A tryptophan on one of the target's strands marks this site, with its broad indole ring lying beside a patch of valine, leucine and threonine side chains. The target is a pyridoxamine 5'-phosphate oxidase from Streptomycetaceae, and the binder is a helical minibinder of 65 residues. All structures and binding effects here are computed predictions, not measurements.

Target sequence: MTREPAPSPDGISLDPGQCLRLMARHSVGRLVYTRHALPAVLPVRYRLVDGGSVQVDQPDEELLRAVTGTVVAFQADQVDPTDGSGWTVTVLGHADAVHPAAATGPPSVSVRIRPEWVSGLRLLPPRPADRPRRPGPPALAPDAARPAEWERRHRSGTDRGGEGRCGTAPSER

Starting binder: MSLKKSIIEQMMEQMEALKKKNEGDYRYVKREVEKFLEENKGSDESYPLLFIFFLSISLRLFYFS

Co-folded model of the target and the binder:
Amino acid sequence: MTREPAPSPDGISLDPGQCLRLMARHSVGRLVYTRHALPAVLPVRYRLVDGGSVQVDQPDEELLRAVTGTVVAFQADQVDPTDGSGWTVTVLGHADAVHPAAATGPPSVSVRIRPEWVSGLRLLPPRPADRPRRPGPPALAPDAARPAEWERRHRSGTDRGGEGRCGTAPSER
Amino acid sequence: MSLKKSIIEQMMEQMEALKKKNEGDYRYVKREVEKFLEENKGSDESYPLLFIFFLSISLRLFYFS
């Protein structure tokens, strides 16, 4: 390959449990849905409900009509502007109208998105090939480790991204 | 309906709408989708990724081109 190696999937993938935990600490995302047979994007407030479904309360009538019975995408993220680190999670699934029992007041409607496919990425600071997981010893330790020695020292990092079924990075995009 | 089947149906609907609106953009998106499918043949995971890819390029063309 003439290009620089792409980031390792093991270094950036999050498992579904990690994805849901990250989303639970956040309340704003973007809903991508079909409007008049074309894609539309709407920033929304959301919350997670039982089973990891994404819920958007009190949608307007047009949104509700557009998404009911369709597959939508939902994305939330948090990015540190100083170094670009953070995370992004994308959820795909069918959206449906739900009518939670109102504790008070008139009946309400919400959109609920089933988490049928969940993909998450841990965003690393620039230079994935220069990841500082094992900073080199000081100059006074010049035994440049033989490759086998380096491989045996440690492999810790962000590899608990787990099953990899959270999906792959939409890298470069 | 399964996620895969719903993805395929919705993509086909959106591709038809794009064709009516802009045939050049339609041909570009179609070519990119076909290339994606060729590169990912045999993977069950490919359809969710295909849908994300499709939404990304369609949004770029529809709203930002």
């Amino acid at each position: 390959m003439t290009r620089e190696p792409a980031p390792s999937p093991d270094g950036i993938s999050l498992d579904p449990g990690q994805c849901l935990r990250l989303m639970a600490r956040h309340s704003v995302g973007r809903l991508v849905y079909t409007r008049h047979a074309l894609p539309a994007v709407l920033p929304v407030r959301y919350r997670l409900v039982d089973g990891g479904s994404v819920q958007v309360d009190q949608p307007d009538e047009e949104l509700l009509r557009a998404v009911t019975g369709t597959v939508v995408a939902f994305q939330a993220d948090q990015v540190d502007p100083t170094d670009g680190s953070g995370w992004t999670v994308t959820v795909l699934g069918h959206a449906d109208a739900v009518h939670p029992a109102a504790a008070t007041g008139p009946p309400s409607v919400s959109v609920r998105i089933r988490p049928e496919w969940v993909s998450g990425l841990r965003l690393l600071p620039p230079r994935p090939a220069d990841r500082p997981r094992r900073p080199g010893p000081p100059a006074l330790a010049p035994d440049a480790a033989r490759p086998a020695e380096w491989e045996r020292r440690h492999r810790s990092g962000t590899d608990r991204g787990g099953e990899g079924r959270c999906g792959t990075a939409p890298s470069e995009r | 309906m399964s996620l895969k089947k719903s993805i395929i149906e919705q993509m086909m609907e959106q591709m038809e709408a794009l064709k009516k609106k802009n045939e050049g953009d339609y041909r570009y998106v179609k070519r990119e989708v076909e290339k994606f499918l060729e590169e990912n043949k045999g993977s069950d995971e490919s359809y969710p990724l295909l849908f994300i890819f499709f939404l990304s390029i369609s949004l770029r063309l529809f709203y930002f081109s």

The starting design, the first lead, meets the target with helices 1 and 3. Helix 1 runs past the target's His94, Val71 and Thr34. Helix 3 stretches from that tryptophan, Trp117, across Leu92 and Val32 to a strand carrying Leu38 and Pro39. Every substitution is made in the binder.

## Variant 1: position 37

Relative to the current lead, p.Leu37Met seems to leave predicted complex formation about the same. This helix 2 position makes no lasting target contact with either side chain, although the binder settles a little differently. One nonpolar residue replaces another away from the interface, and the change is not kept.

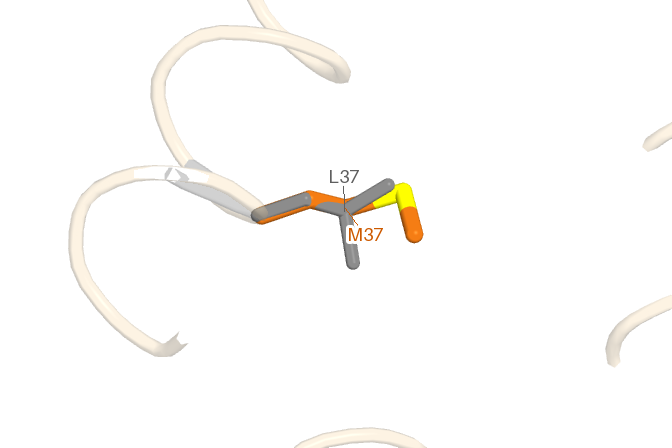
The p.Leu37Met site, with the old side chain gray and the new one orange; target residues, blue in close-ups, are too distant to appear. Each close-up shows one of several predicted models, with close polar atoms joined by dashes; only those that persist from model to model count as bonds in the text.

## Variant 2: positions 18 and 53

Computed for p.Leu18Glu with p.Phe53Gln: much weaker binding. Neither Leu18 in helix 1 nor Phe53 in helix 3 holds the target steadily in the lead, yet the variant cannot be placed reliably. The contacts do not explain this. Making two hydrophobic residues polar may disturb the binder's own core.

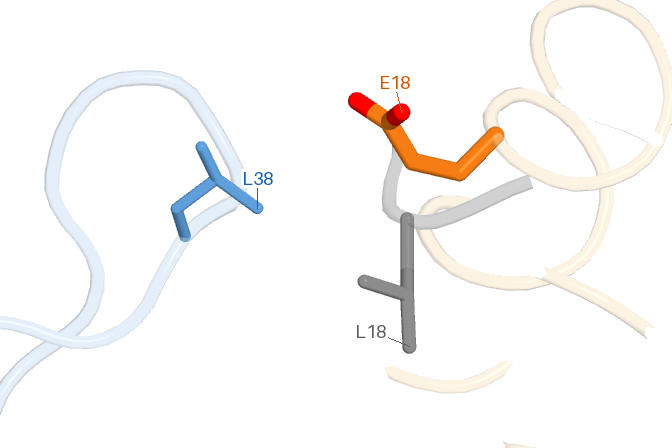
The p.Leu18Glu site near target Leu38.

## Variant 3: positions 45 and 51

With p.Glu45Met and p.Phe51Leu under evaluation, the result is a far looser predicted binder than the current lead. In the lead, Glu45 hydrogen-bonds to target Trp117 and lies against it, while Phe51 covers target Val71 and Leu92. No dependable complex emerges for the variant. Methionine gives up the carboxylate and leucine the aromatic ring, and either loss could matter.

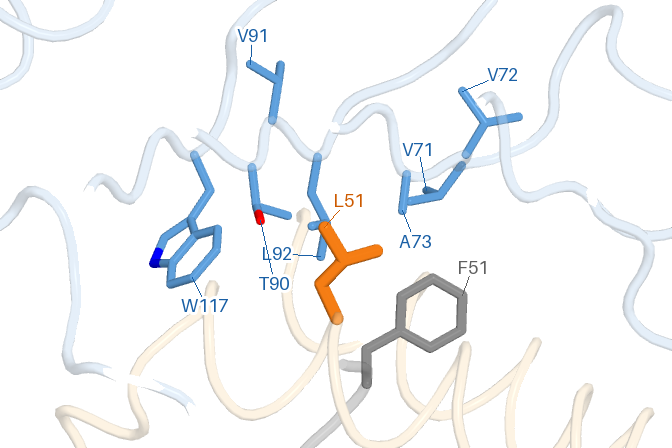
The p.Phe51Leu site among target residues including Val71, Leu92 and Trp117.

## Variant 4: position 48

Should the binder carry p.Pro48Val, its predicted affinity falls sharply. Valine touches target Trp117 just as proline does, and binder Ile7 even gains contact with target Val71, so the contacts give no clear reason. Proline's compact ring may fit the indole better, or its rigidity may shape the start of helix 3.

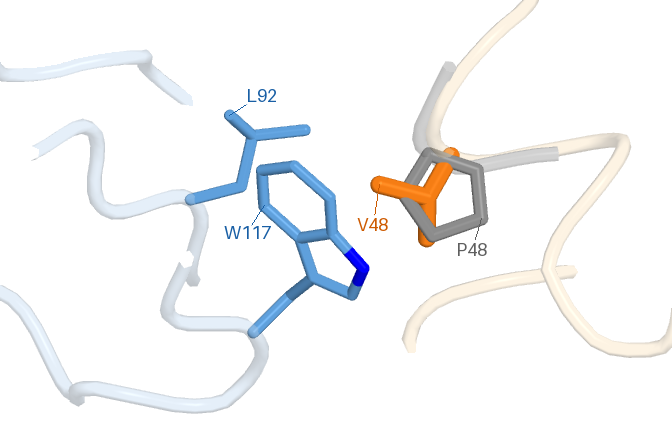
The p.Pro48Val site beside target Leu92 and Trp117.

## Variant 5: positions 13 and 51

Carrying p.Glu13Gln and p.Phe51Leu, the binder is severely impaired in predicted binding. Glu13 in helix 1 has no regular target partner, whereas Phe51 rests on target Val71 and Leu92. Again no reliable complex forms. Leucine at 51 is shared with variant 3, which suggests that this patch needs the larger ring, though the substitution is never tested alone.

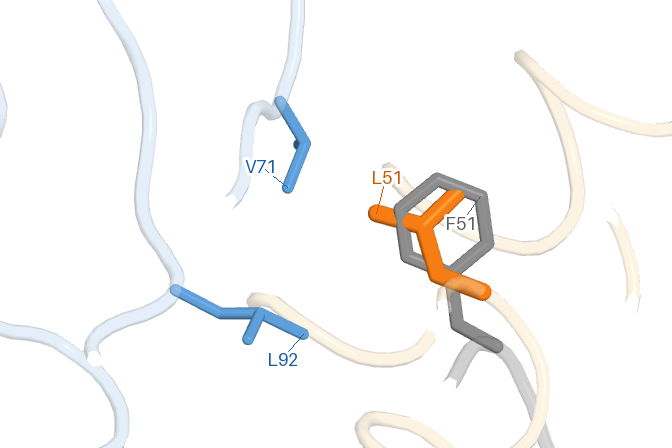
The p.Phe51Leu site with target Val71 and Leu92.

## Variant 6: positions 7 and 45

The pair p.Ile7Phe and p.Glu45Ile seems to strongly disfavor predicted complex formation relative to the current lead. Ile7 only grazes target Val71 and Leu92, and Glu45 supplies a hydrogen bond to Trp117. The variant's position on the target is uncertain. Phenylalanine may crowd helix 1, and isoleucine cannot make that bond; their effects are not separable.

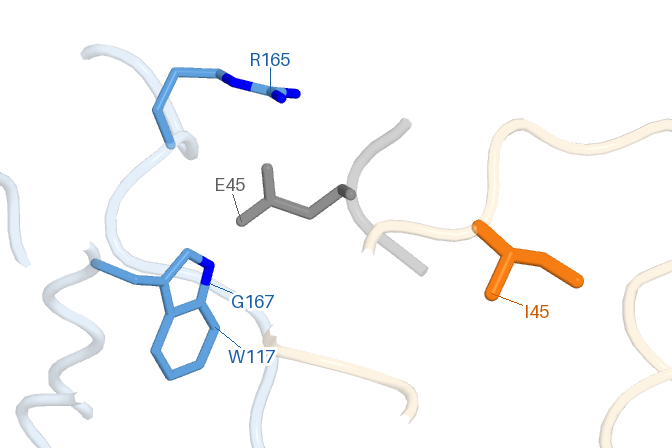
The p.Glu45Ile site with target Trp117, Arg165 and Gly167.

## Variant 7: positions 52 and 59

Computed for p.Ile52Val with p.Leu59Ser: weaker binding. Both helix 3 side chains shrink, and the binder moves. Val52 keeps target Leu92 and Trp117 but loses Thr90, while Ser59 keeps Pro39 but loses Val41. A small hydroxyl side chain is plausibly poor cover for these nonpolar residues.

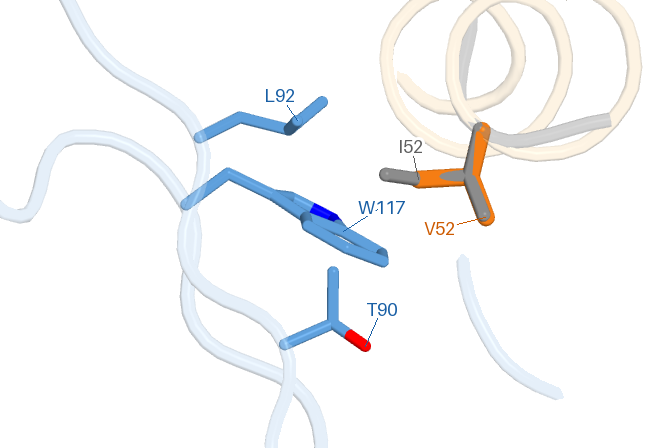
The p.Ile52Val site with target Thr90, Leu92 and Trp117.

## Variant 8: positions 10 and 45

Here p.Gln10Met and p.Glu45Arg are evaluated, and the binder is predicted to be much looser than the current lead. Met10 still lies against target Thr70 and Val71 but lacks glutamine's hydrogen bond to the Val71 backbone. Arg45 loses Glu45's hold on Trp117, and the binder repositions. Losing a polar anchor on each helix may account for the drop.

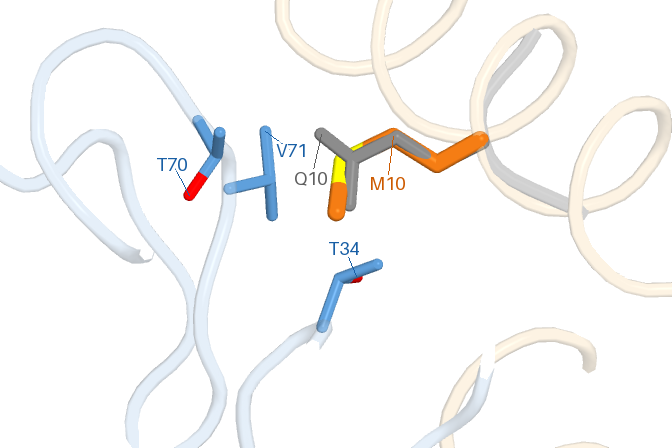
The p.Gln10Met site with target Thr34, Thr70 and Val71.

## Variant 9: position 52

Should the binder carry p.Ile52Val alone, its predicted affinity holds roughly steady. The binder shifts, and valine again gives up target Thr90 while retaining Leu92 and Trp117. The Thr90 contact thus looks dispensable, which points to Ser59 as the likelier cause of the loss in variant 7. The lead keeps isoleucine.

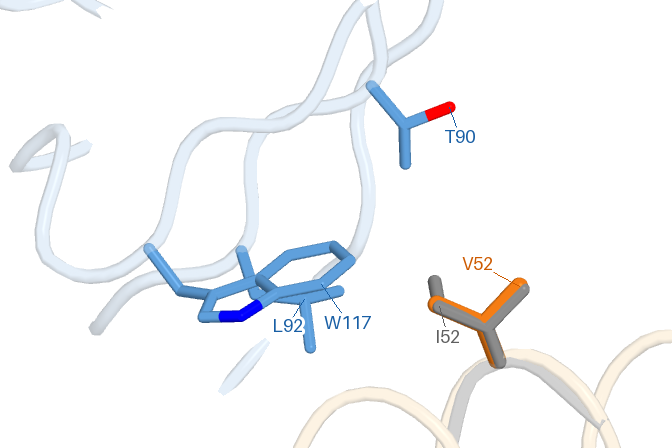
The p.Ile52Val site facing target Thr90, Leu92 and Trp117.

## Variant 10: position 7

Carrying p.Ile7Trp, the binder is greatly impaired in predicted binding. Isoleucine's faint contact with target Val71 and Leu92 might suggest room to grow, but with tryptophan no credible complex is found. Together with the phenylalanine in variant 6, this suggests a space too tight for an aromatic ring.

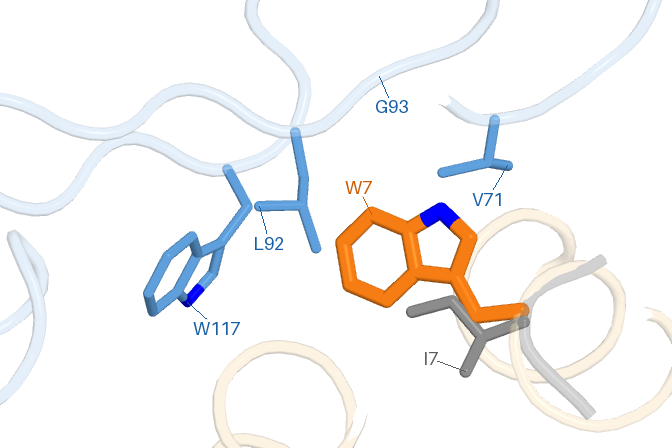
The p.Ile7Trp site with target Val71, Leu92, Gly93 and Trp117.

## Variant 11: positions 10 and 59

Relative to the current lead, p.Gln10Met with p.Leu59Met seems to disfavor predicted complex formation. Met59 preserves leucine's contacts with target Pro39 and Val41, and binder Lys21 newly reaches Leu38. Met10 stays against Thr70 and Val71 but again lacks the backbone hydrogen bond. That missing bond is the visible suspect, although a cost from Met59 remains possible.

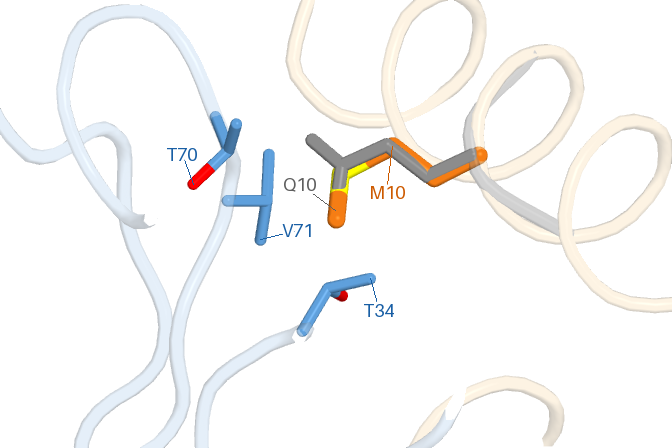
The p.Gln10Met site facing target Thr34, Thr70 and Val71.

## Variant 12: positions 2 and 59

Computed for p.Ser2His with p.Leu59Tyr: far weaker binding. Loop position 2 only brushes target His94 either way. Tyr59 keeps Pro39 and Val41, and binder Ile7 picks up Val71, so no lost contact explains the result. The bulky phenol may fit poorly where leucine sat.

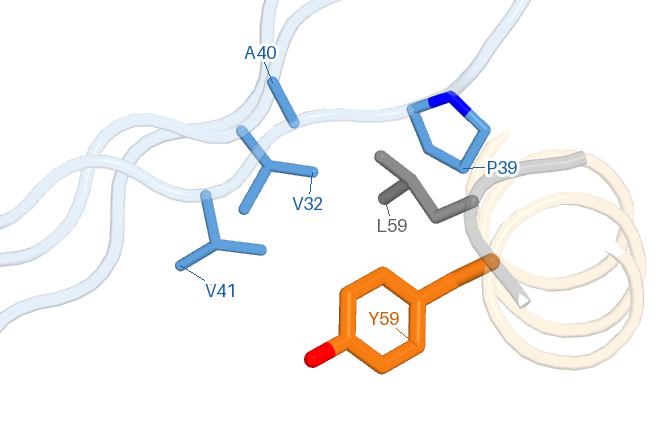
The p.Leu59Tyr site with target Val32, Pro39, Ala40 and Val41.

## Variant 13: positions 34 and 55

Evaluating p.Glu34Asp with p.Leu55Met gives a tighter predicted binder than the current lead. Binder position 34, in helix 2, has no stable target contact before or after. Leu55 in helix 3 touches only target Val32, while Met55 also reaches Tyr33 and Pro39 as the binder resettles. The longer, flexible side chain plausibly fills this nonpolar stretch better, though it is not tested alone. Both substitutions enter the lead.

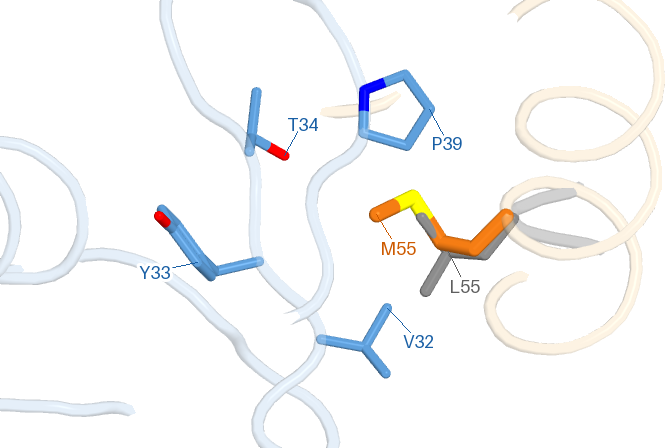
The p.Leu55Met site with target Val32, Tyr33, Thr34 and Pro39.

## Variant 14: position 14

Should the new lead carry p.Gln14Met, its predicted affinity rises. Gln14 in helix 1 hydrogen-bonds to target Thr34 and touches Ala37. Methionine gives up the bond but keeps both neighbors and extends to Leu38 and Pro39. The binder adjusts, and its Gln10 now bonds to Thr34. Nonpolar coverage apparently grows without leaving that threonine unpartnered. Met14 is carried forward.

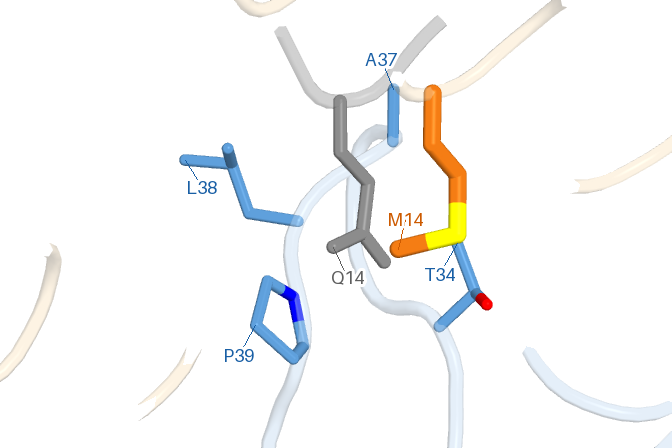
The p.Gln14Met site with target Thr34, Ala37, Leu38 and Pro39.

## Variant 15: positions 10 and 60

Carrying p.Gln10Phe and p.Arg60Glu, the binder is heavily impaired in predicted binding against the current lead. Phe10 touches target Thr34 and Val71 but hydrogen-bonds to neither and leaves Thr70. Reversing the charge at 60 removes a salt bridge to target Glu172. The displaced binder gains a Ser6 contact with Val71, but Met14, Phe51 and Met55 part from Leu38, Val71 and Tyr33, respectively. Either substitution could be responsible.

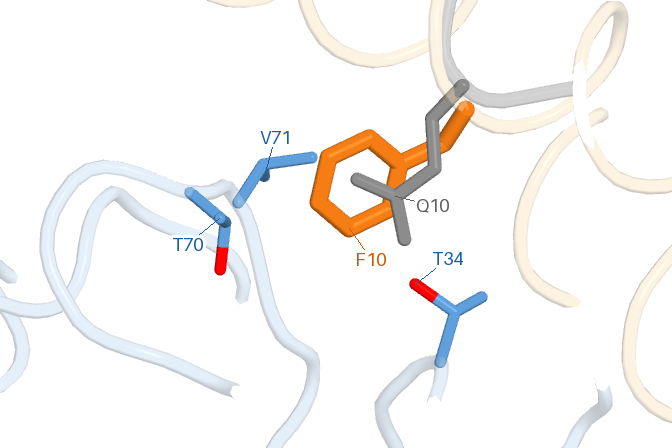
The p.Gln10Phe site with target Thr34, Thr70 and Val71.

## Variant 16: positions 14 and 58

Relative to the current lead, p.Met14Trp with p.Ser58Phe seems to strongly disfavor predicted complex formation. Trp14 hydrogen-bonds to target Thr34 but loses Ala37. Phe58 adds Leu38 to serine's Pro39 contact, so both rings now press on Leu38 and Pro39. The binder moves and makes new contacts elsewhere, but its Met55 loses Tyr33 and Pro39, and its Leu59 loses Pro39. The rings probably crowd out better-fitting neighbors.

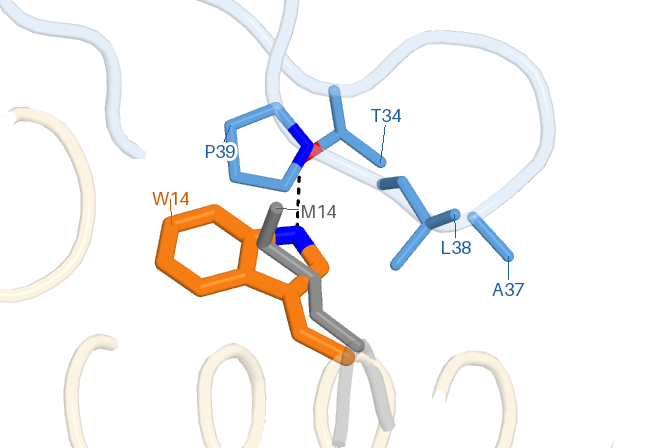
The p.Met14Trp site with target Thr34, Ala37, Leu38 and Pro39.

## Variant 17: positions 58 and 62

Computed for p.Ser58Val with p.Phe62Leu: tighter binding. These helix 3 positions keep their target partners, Pro39 for 58 and Leu38 for 62, and a shift brings binder Ala17 against Leu38. Valine may suit the nonpolar proline ring better than serine does, and the smaller leucine may allow closer seating. Neither is isolated, and both are kept.

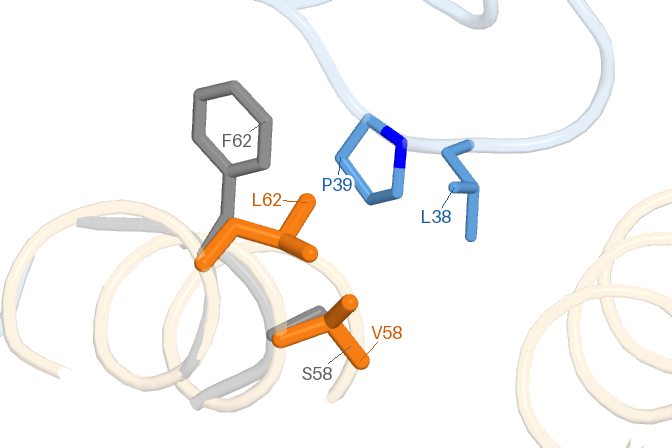
The p.Ser58Val and p.Phe62Leu sites with target Leu38 and Pro39.

## What the predictions favor

Variant 17 is the best design overall, with a confidently modelled interface and far better predicted binding than the start. It carries p.Gln14Met, p.Glu34Asp, p.Leu55Met, p.Ser58Val and p.Phe62Leu.

Final binder: MSLKKSIIEQMMEMMEALKKKNEGDYRYVKREVDKFLEENKGSDESYPLLFIFFMSIVLRLLYFS

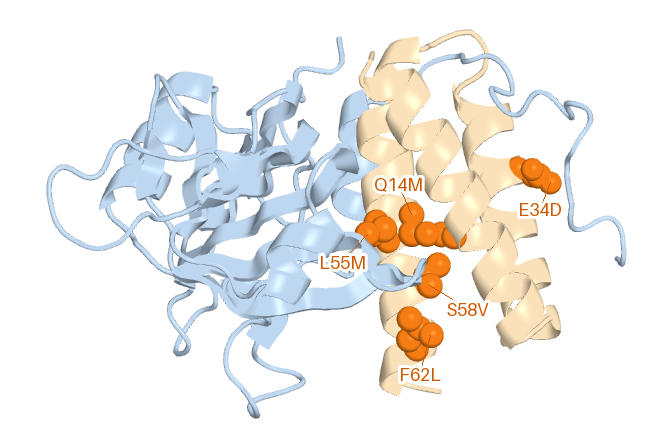
The final complex, with the target pale blue, the binder pale orange and side chains that differ from the start as orange spheres.

Around target Leu38 and Pro39, the predictions favor moderately sized nonpolar side chains: methionine at binder positions 14 and 55, valine at 58, and leucine at 59 and 62. Across target Val71, Leu92 and Trp117, they favor retaining proline at 48, probably phenylalanine at 51, and isoleucine or valine at 52. In the final model, binder Phe36, Leu49, Ile52 and Phe53 also meet target Trp150, though no variant isolates the value of those contacts.

Among polar residues, binder Gln10 bonds to target Thr34 and the Val71 backbone, and every variant replacing it is predicted to bind worse, always alongside another change. The same pattern and caveat apply to Glu45 and Arg60, although in the final model Glu45 is not among the contacts and Arg60 bonds to the backbone of target Ala145.

The predictions argue against aromatic bulk at binder position 7 and, less directly, against new rings at 10, 14, 58 and 59, serine at 59, or polar residues at 18 and 53 together. They favor a snug nonpolar fit that leaves the Gln10 hydrogen bonds intact.